The binder covered a patch of the bacterial glycine cleavage system H protein where acidic loops, exposed tyrosines and a partly hydrophobic stretch of helix and strand lay beside the C-terminal helices. It was a nanobody (VHH) that met this surface with all three CDRs and a little of its framework. All structures and outcomes here were predicted by computation, and none was checked by experiment.

Target sequence: MLILDELCYSEEHIWVRREGDHTVTLGITDYAQSELGALSYVELPNEGDEIMPYESFGSIECSRIVTDLYAPLAGHVLEVNEDVIDDPAIINHSPYKEGWVIRAKLSSSDELDRLMSADDYEEYVLDGKL

Starting nanobody: QVQLQESGGGLVQAGGSLRLSCAASGITVRIPPMAWYRQTPGKQRERIAIISGRGYTYYVDSVKGRFTISRDDAKNTMYLQMNSLIPEDTAVYYCNLRVLERVLAVEFWGRGTQVTVSS

Modelled complex:
């Protein structure tokens, strides 16, 4: 299970990388892609769409199970990763690099303060396994 | 199995207040995120307030400053304090709870409670 120290994390297993100037990149954690297995389909929002905490902003499919991707913060979509739409397995092989899903503009800088640190996320995942 | 029961709805005059409760039973793991939704006839169900598992709250603009979501984890009960009610707040209010089984979300819904705000 790989967890990067510089990222923030949600309870719904979305990682968030701060890019500066209220811009963030979102993706699915290494833990979550490992538990899901090989992804066959990814649906992502459109540029300009709003995202809100705990609302779905997309979905993924593995082994005929479809599950939602839940937004970790409030903002609006700047860019989606078309490579991941074309080849969802990129998320399995490179969850933190090529496997990003959207870039977004935050509604406010305070949105990141509500997310877990790498250490908090590790504890959260380990407690869920018990 | 998880079960949700809303209470506290009713008829109230504009400017008045109501407090909704959502009692949850069958929760055996960490505190899940919870939300209040509302629905008027002919419209899609709208999420209006969210409380995360870590206790952070979010509101849609139409209720911000008037409604307060809170949770009593010892009682497995969520609340919605609704102040300064207006006729546009008339709806069926539903509580929602989302449990993560590792990475898969399972949602549970209450049956709803009617709130009617008269002018």
């Amino acid at each position: 299970m790989l967890i990067l120290d510089e990222l923030c994390y949600s309870e719904e297993h979305i990682w968030v990388r701060r890019e500066g100037d209220h811009t963030v990149t979102l993706g699915i954690t290494d833990y979550a892609q490992s538990e899901l297995g090989a992804l066959s389909y990814v649906e992502l929002p459109n540029e300009g769409d709003e995202i809100m905490p705990y609302e779905s902003f997309g979905s993924i499919e593995c082994s005929r199970i479809v599950t939602d991707l839940y937004a970790p913060l409030a903002g609006h979509v700047l860019e989606v990763n078309e490579d991941v739409i074309d080849d969802p397995a990129i998320i399995n092989h490179s969850p933190y690099k090529e496997g990003w899903v959207i870039r977004a503009k935050l509604s406010s800088s305070d949105e990141l303060d509500r997310l877990m640190s790498a250490d908090d996320y590790e504890e959260y995942v380990l407690d869920g396994k018990l | 199995q998880v079960q949700l029961q809303e209470s506290g709805g009713g008829l109230v005059q504009a400017g008045g207040s109501l407090r909704l409760s959502c009692a949850a039973s069958g929760i055996t793991v960490r505190i899940p995120p919870m939300a209040w939704y509302r629905q008027t006839p002919g419209k899609q169900r709208e999420r209006i307030a969210i409380i995360s598992g870590r206790g952070y709250t979010y509101y849609v603009d139409s209720v911000k400053g008037r409604f307060t979501i809170s949770r009593d984890d010892a009682k497995n009960t969520m609340y919605l304090q609704m102040n300064s009610l207006i006729p546009e707040d008339t709806a069926v209010y539903y509580c929602n709870l989302r449990v993560l089984e590792r990475v898969l979300a399972v949602e549970f819904w209450g049956r709803g409670t009617q709130v009617t705000v008269s002018s």

Residues were numbered sequentially along each chain, with no antibody numbering scheme. Every change was in the binder, and each round began from the best design so far.

In round 1, the thing to know about R54Y was that it weakened the predicted interaction. The CDR2 arginine had rested against target E11 and M116 and hydrogen-bonded to the backbone of target R114 and L115. Tyrosine kept only the E11 contact, probably because its rigid ring could not match arginine's flexible reach and multiple donors. The change was dropped.

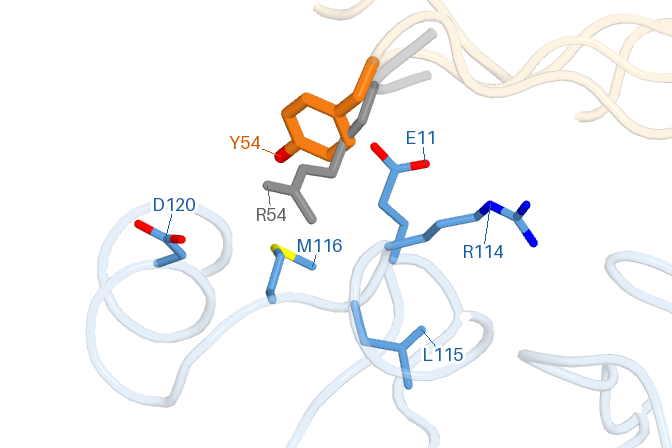
R54Y near target E11, R114, L115 and M116, with the old side chain gray, the new one orange and target residues blue. Only one of the repeated predictions is pictured each time, with dashes for its possible hydrogen bonds; the discussion ignores those that don't recur across predictions.

With R30K in place in round 2, predicted binding stayed about level. In CDR1, arginine had lain against target Y124 and hydrogen-bonded to its backbone, whereas lysine only grazed target D127. Those Y124 contacts apparently added little, but with no gain the binder kept R30.

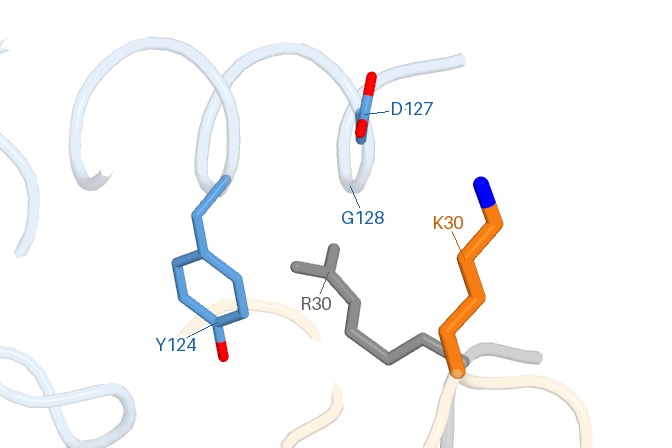
R30K beside target Y124, D127 and G128.

What P33I did in round 3 was improve predicted binding. This CDR1 position touched target Y54 before and after, and a larger aliphatic side chain may have suited the ring better. Elsewhere, binder R30 gained a salt bridge to target D127, and binder S52 and Y56 gained hydrogen bonds to target E11 and the D113 backbone, respectively. Binder R54 and R102 each lost a hydrogen bond, so removing proline may also have let the loops resettle. P33I was carried forward.

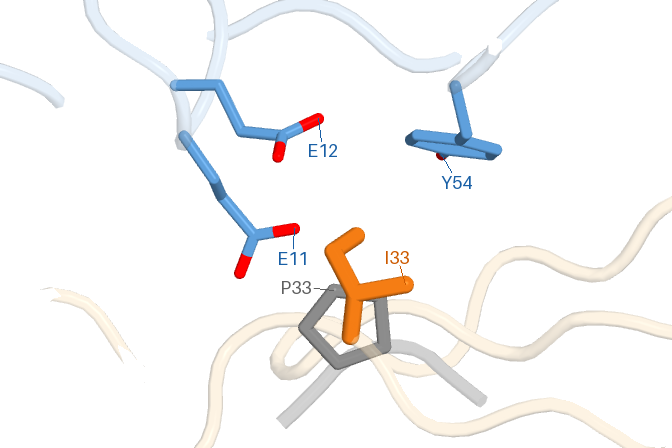
P33I beside target E11, E12 and Y54.

Round 4 brought Y58D+L104V, which strengthened the modelled interaction. In CDR2, a tyrosine leaning on target M52 and P53 became an aspartate paired with target R114, a positive charge on a largely acidic surface. In CDR3, the shorter valine kept target I65 but let go of L36 and T67. The salt bridge was a plausible source of the gain, though neither change was tried alone. Both were kept.

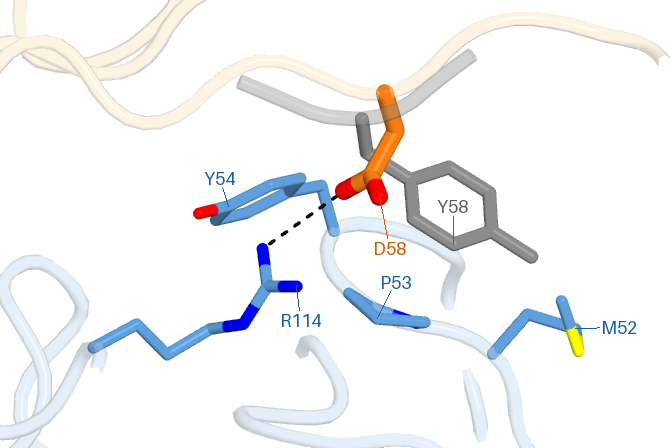
Y58D among target M52, P53, Y54 and R114.

With Y56F+R98F+R102H+E107M in round 5, predicted binding fell sharply. In CDR3, F98 still met target Y70 but could not reproduce arginine's salt bridge to target E12 or its hydrogen bond to the target Y54 backbone. Binder F56 lacked the hydroxyl that had bonded to target D113, and binder S52 and R54 lost their bonds to target E11. CDR3 positions 102 and 107 remained marginal. Losing R98 was a likely contributor, though not isolated here, and the set was discarded.

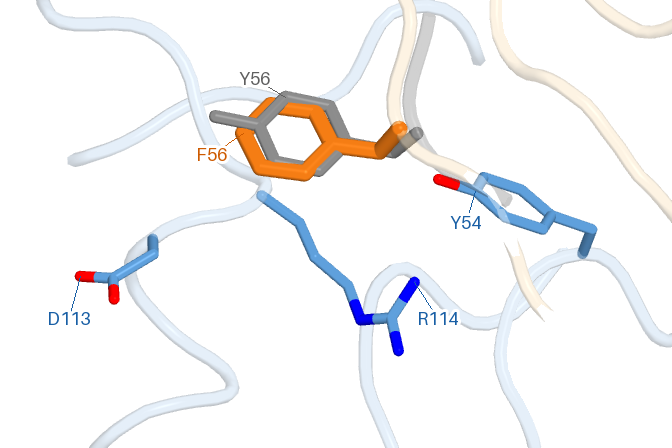
Y56F near target Y54, D113 and R114.

What I33G+S52N+V104T+A105H did in round 6 was greatly reduce computed binding. Binder G33 traded side-chain packing against target Y54 for a backbone hydrogen bond, and N52 in CDR2 lost serine's hold on target E11 and Y54. In CDR3, T104 put a hydroxyl near hydrophobic target I65 and also touched T67, while H105 added contact with target E12. The new contacts seemingly could not offset the losses, and none of the changes was retained.

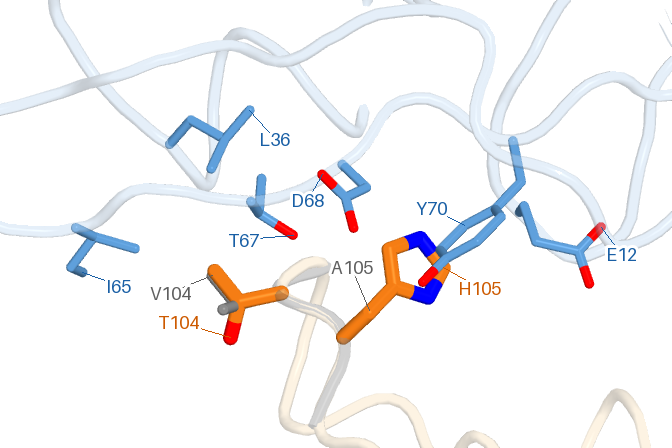
A105H and V104T with target E12, I65, T67 and Y70.

The thing to know about R98Y, in round 7, was that it severely weakened the predicted interaction. Tyrosine still lay against target Y70 and hydrogen-bonded to E12, but the salt bridge and the bond to the target Y54 backbone disappeared. CDR2 also lost its hydrogen bonds to target E11. This single change suggested that a neutral ring could not replace arginine's charge and geometry beside the acidic loop. The binder kept R98.

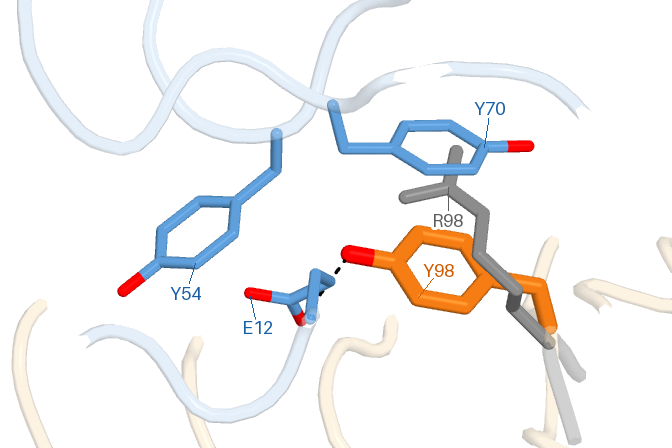
R98Y among target E12, Y54 and Y70.

With G53Y+D58G+V103L+A105V in round 8, modelled binding fell. The larger CDR3 residues, L103 and V105, reached the same partners as before. In CDR2, Y53 added contact with target Y124 and R54 paired with target D120, but G58 had no side chain to offer target R114. That lost salt bridge may have outweighed the additions, and the variant was set aside.

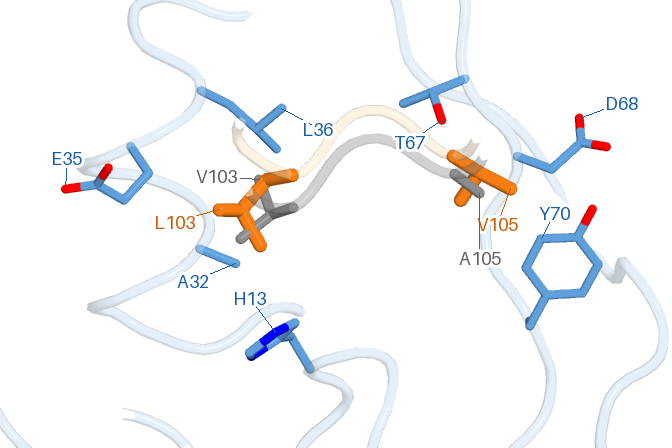
V103L and A105V with target H13, A32, E35, L36, T67 and Y70.

Round 9 tried R30I+I33A+D58Y+V104I, which reduced predicted binding relative to the best design so far. Binder I30 lost steady contact, and the small A33 only brushed target Y54. Tyrosine at binder position 58 touched target P53 and Y54 but offered R114 a hydrogen bond in place of a charge pair, while binder I104 stayed on target I65. Thinner packing in CDR1 and the missing charge could both have mattered. Nothing was carried forward.

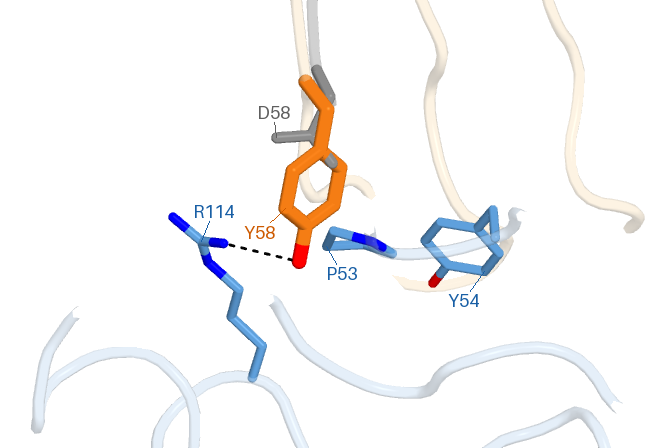
D58Y beside target P53, Y54 and R114.

In round 10, G53L left the modelled interaction essentially alone. This CDR2 position bonded to target E11 through its backbone, which leucine could do as well as glycine. The added side chain found no steady partner, and glycine stayed.

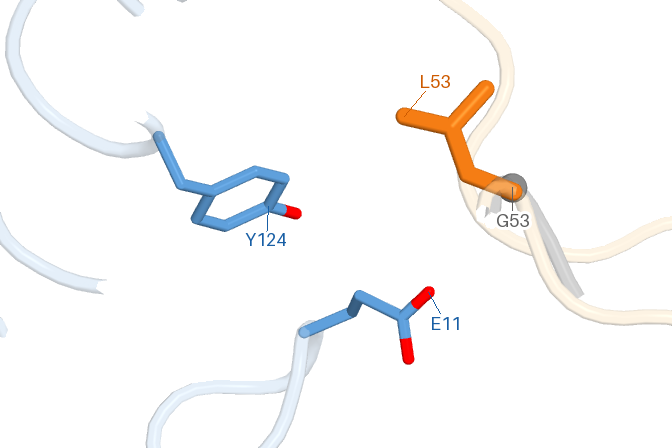
G53L near target E11 and Y124.

With Y56T+D58K in round 11, predicted binding dropped steeply. Binder T56 still touched target R114 but no longer reached D113. Binder K58 lay against target P53, replacing the acidic partner of target R114 with a like charge. That reversal was a reasonable explanation, although its effect could not be separated from the loss of the ring at binder position 56. Both changes were rejected.

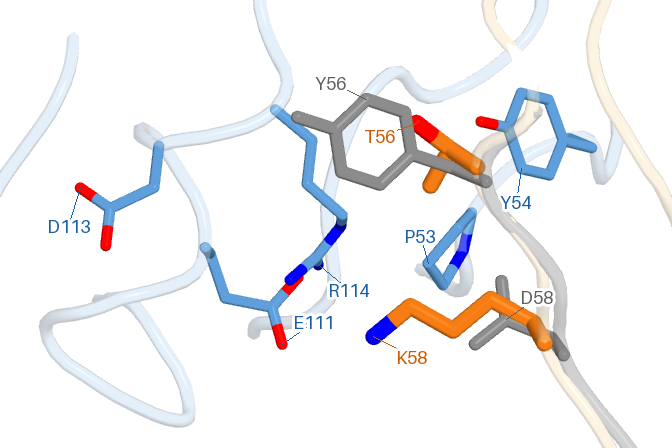
Y56T and D58K near target P53, D113 and R114.

What G53D+R102Y did in round 12 was reduce computed binding. Binder D53 gained a hydrogen bond to target Y124 but placed a negative charge close to target E11. Nearby, binder R54 switched from a backbone bond to a salt bridge with E11, and binder D58 lost its pairing with target R114. Binder Y102 stayed at the fringe of the interface. Repulsion may have unsettled CDR2, and the pair was dropped.

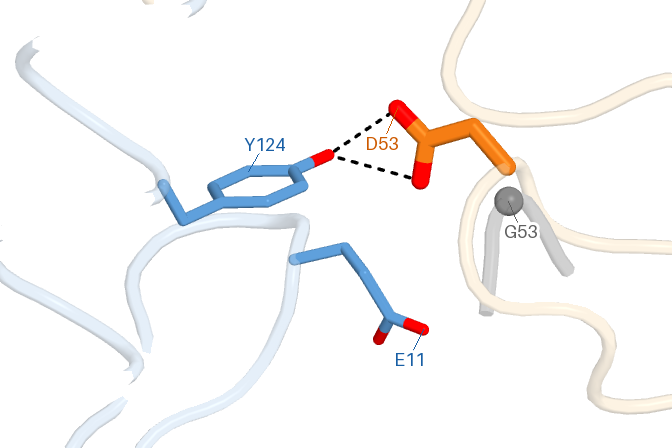
G53D near target E11 and Y124.

The thing to know about Y56H, in round 13, was that it hardly altered the predicted interaction. Histidine stayed against target R114 but gave up D113, while binder R54 and R102 formed salt bridges with target D120 and E35, respectively. Either the D113 contacts were dispensable or the new pairs compensated. The best design so far was unchanged.

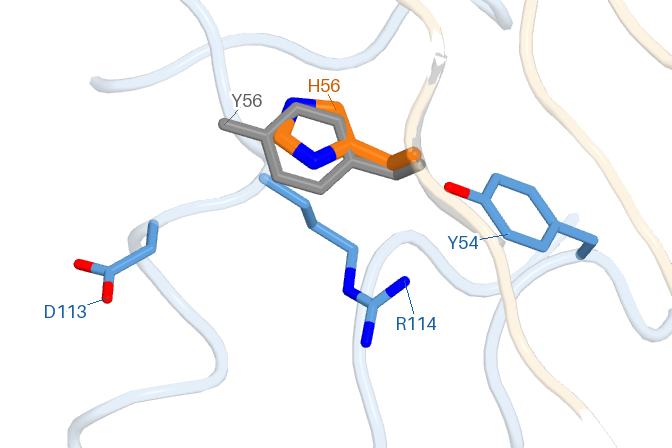
Y56H near target Y54, D113 and R114.

With G53L+Y56H+E101V+R102P in round 14, predicted binding rose. In CDR3, P102 settled against target E35, which arginine had only skimmed, and position 101 still had no steady contact. Binder L53 lightly touched target E11 and Y124, and H56 rested on target R114. Each CDR2 change had been neutral alone, which pointed to the CDR3 pair or to the combination. Proline may have stiffened the loop, and removing a glutamate may have eased repulsion from the acidic target. All four were kept.

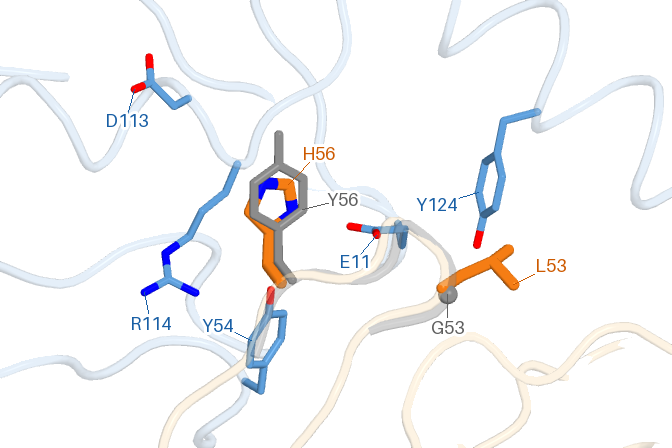
Y56H and G53L with target E11, D113, R114 and Y124.

What P32D+S52L+T57D+L100F did in round 15 was lower modelled binding. D32 in CDR1 gained a hydrogen bond to target Y124, and F100 in CDR3 reached target H13 as well as E12. However, binder L52 could not keep serine's bond to target E11, binder R54 also lost E11, and binder I33 came off target Y54. D57 in CDR2 found no steady partner. Those losses, or the added negative charge, may explain the decline, and the set was not adopted.

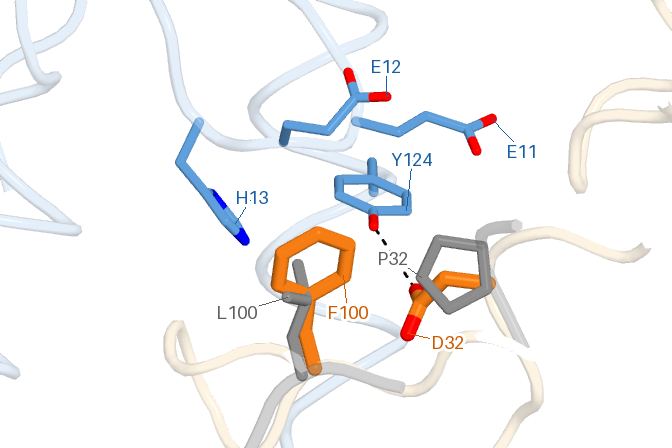
L100F and P32D with target E11, E12, H13 and Y124.

In round 16, P32R+I33K+S52N+R98M greatly weakened the predicted interaction. Binder M98 scarcely reached target E12 and lost target Y54 and Y70 altogether. Binder K33 made its own salt bridge to E12, N52 exchanged target E11 for bonds to target Y54 and the R114 backbone, and binder R32 made no steady contact. Binder R30 also lost target Y124, and framework R47 lost its salt bridge to target E55. Extra positive charge in CDR1 apparently could not make up for these losses, and the variant was discarded.

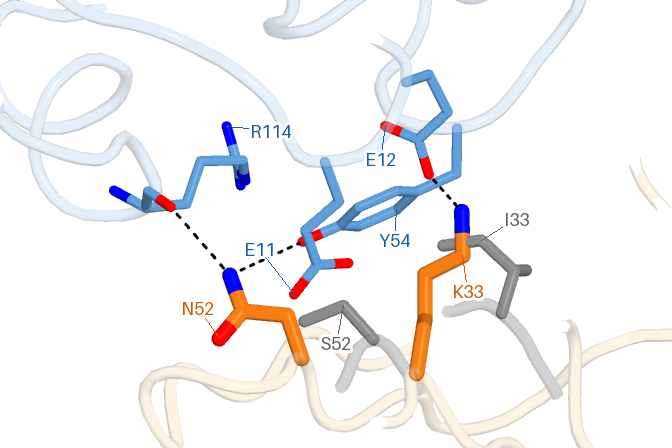
I33K and S52N among target E11, E12, Y54 and R114.

The best design overall came from round 14. It carried P33I+G53L+Y56H+Y58D+E101V+R102P+L104V and was predicted to bind far better than the start, with a confidently modelled interface.

Final nanobody: QVQLQESGGGLVQAGGSLRLSCAASGITVRIPIMAWYRQTPGKQRERIAIISLRGHTDYVDSVKGRFTISRDDAKNTMYLQMNSLIPEDTAVYYCNLRVLVPVVAVEFWGRGTQVTVSS

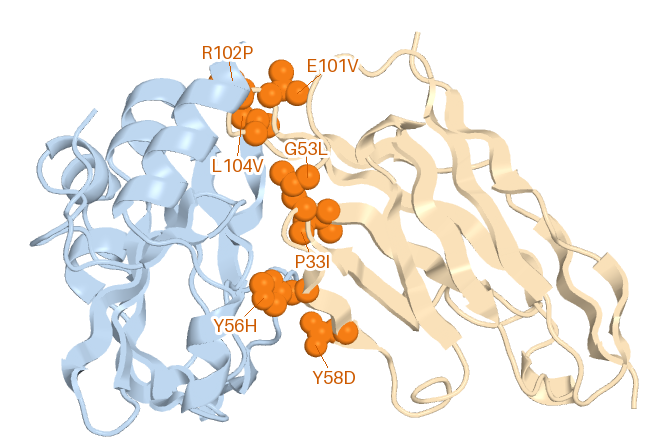
The whole final complex, with the target pale blue, the binder pale orange and the side chains that differ from the start as orange spheres.

Above all, the predictions favored arginine at binder position 98, where it paired with target E12, bonded to the target Y54 backbone and lay against Y70. In CDR2, they favored a small hydroxyl at 52 for target E11, arginine at 54 across target E11 and M116, and aspartate at 58 opposite target R114, although the evidence for 52 and 58 came from combined changes. At binder position 33, they favored isoleucine against target Y54, and at 56 either tyrosine or histidine served beside target R114.

The preferred CDR3 was compact and nonpolar from 101 to 105, with P102 on target E35, V103 among target H13, Y31, A32, E35 and L36, V104 on target I65, and A105 against target T67 and Y70. Lysine at binder position 30 and leucine at 53 were tolerated. The predictions disfavored binders that replaced R98, put tyrosine at 54, shrank residue 33, removed or reversed the charge at 58, lost the S52 hydrogen bond, or set an acid beside target E11.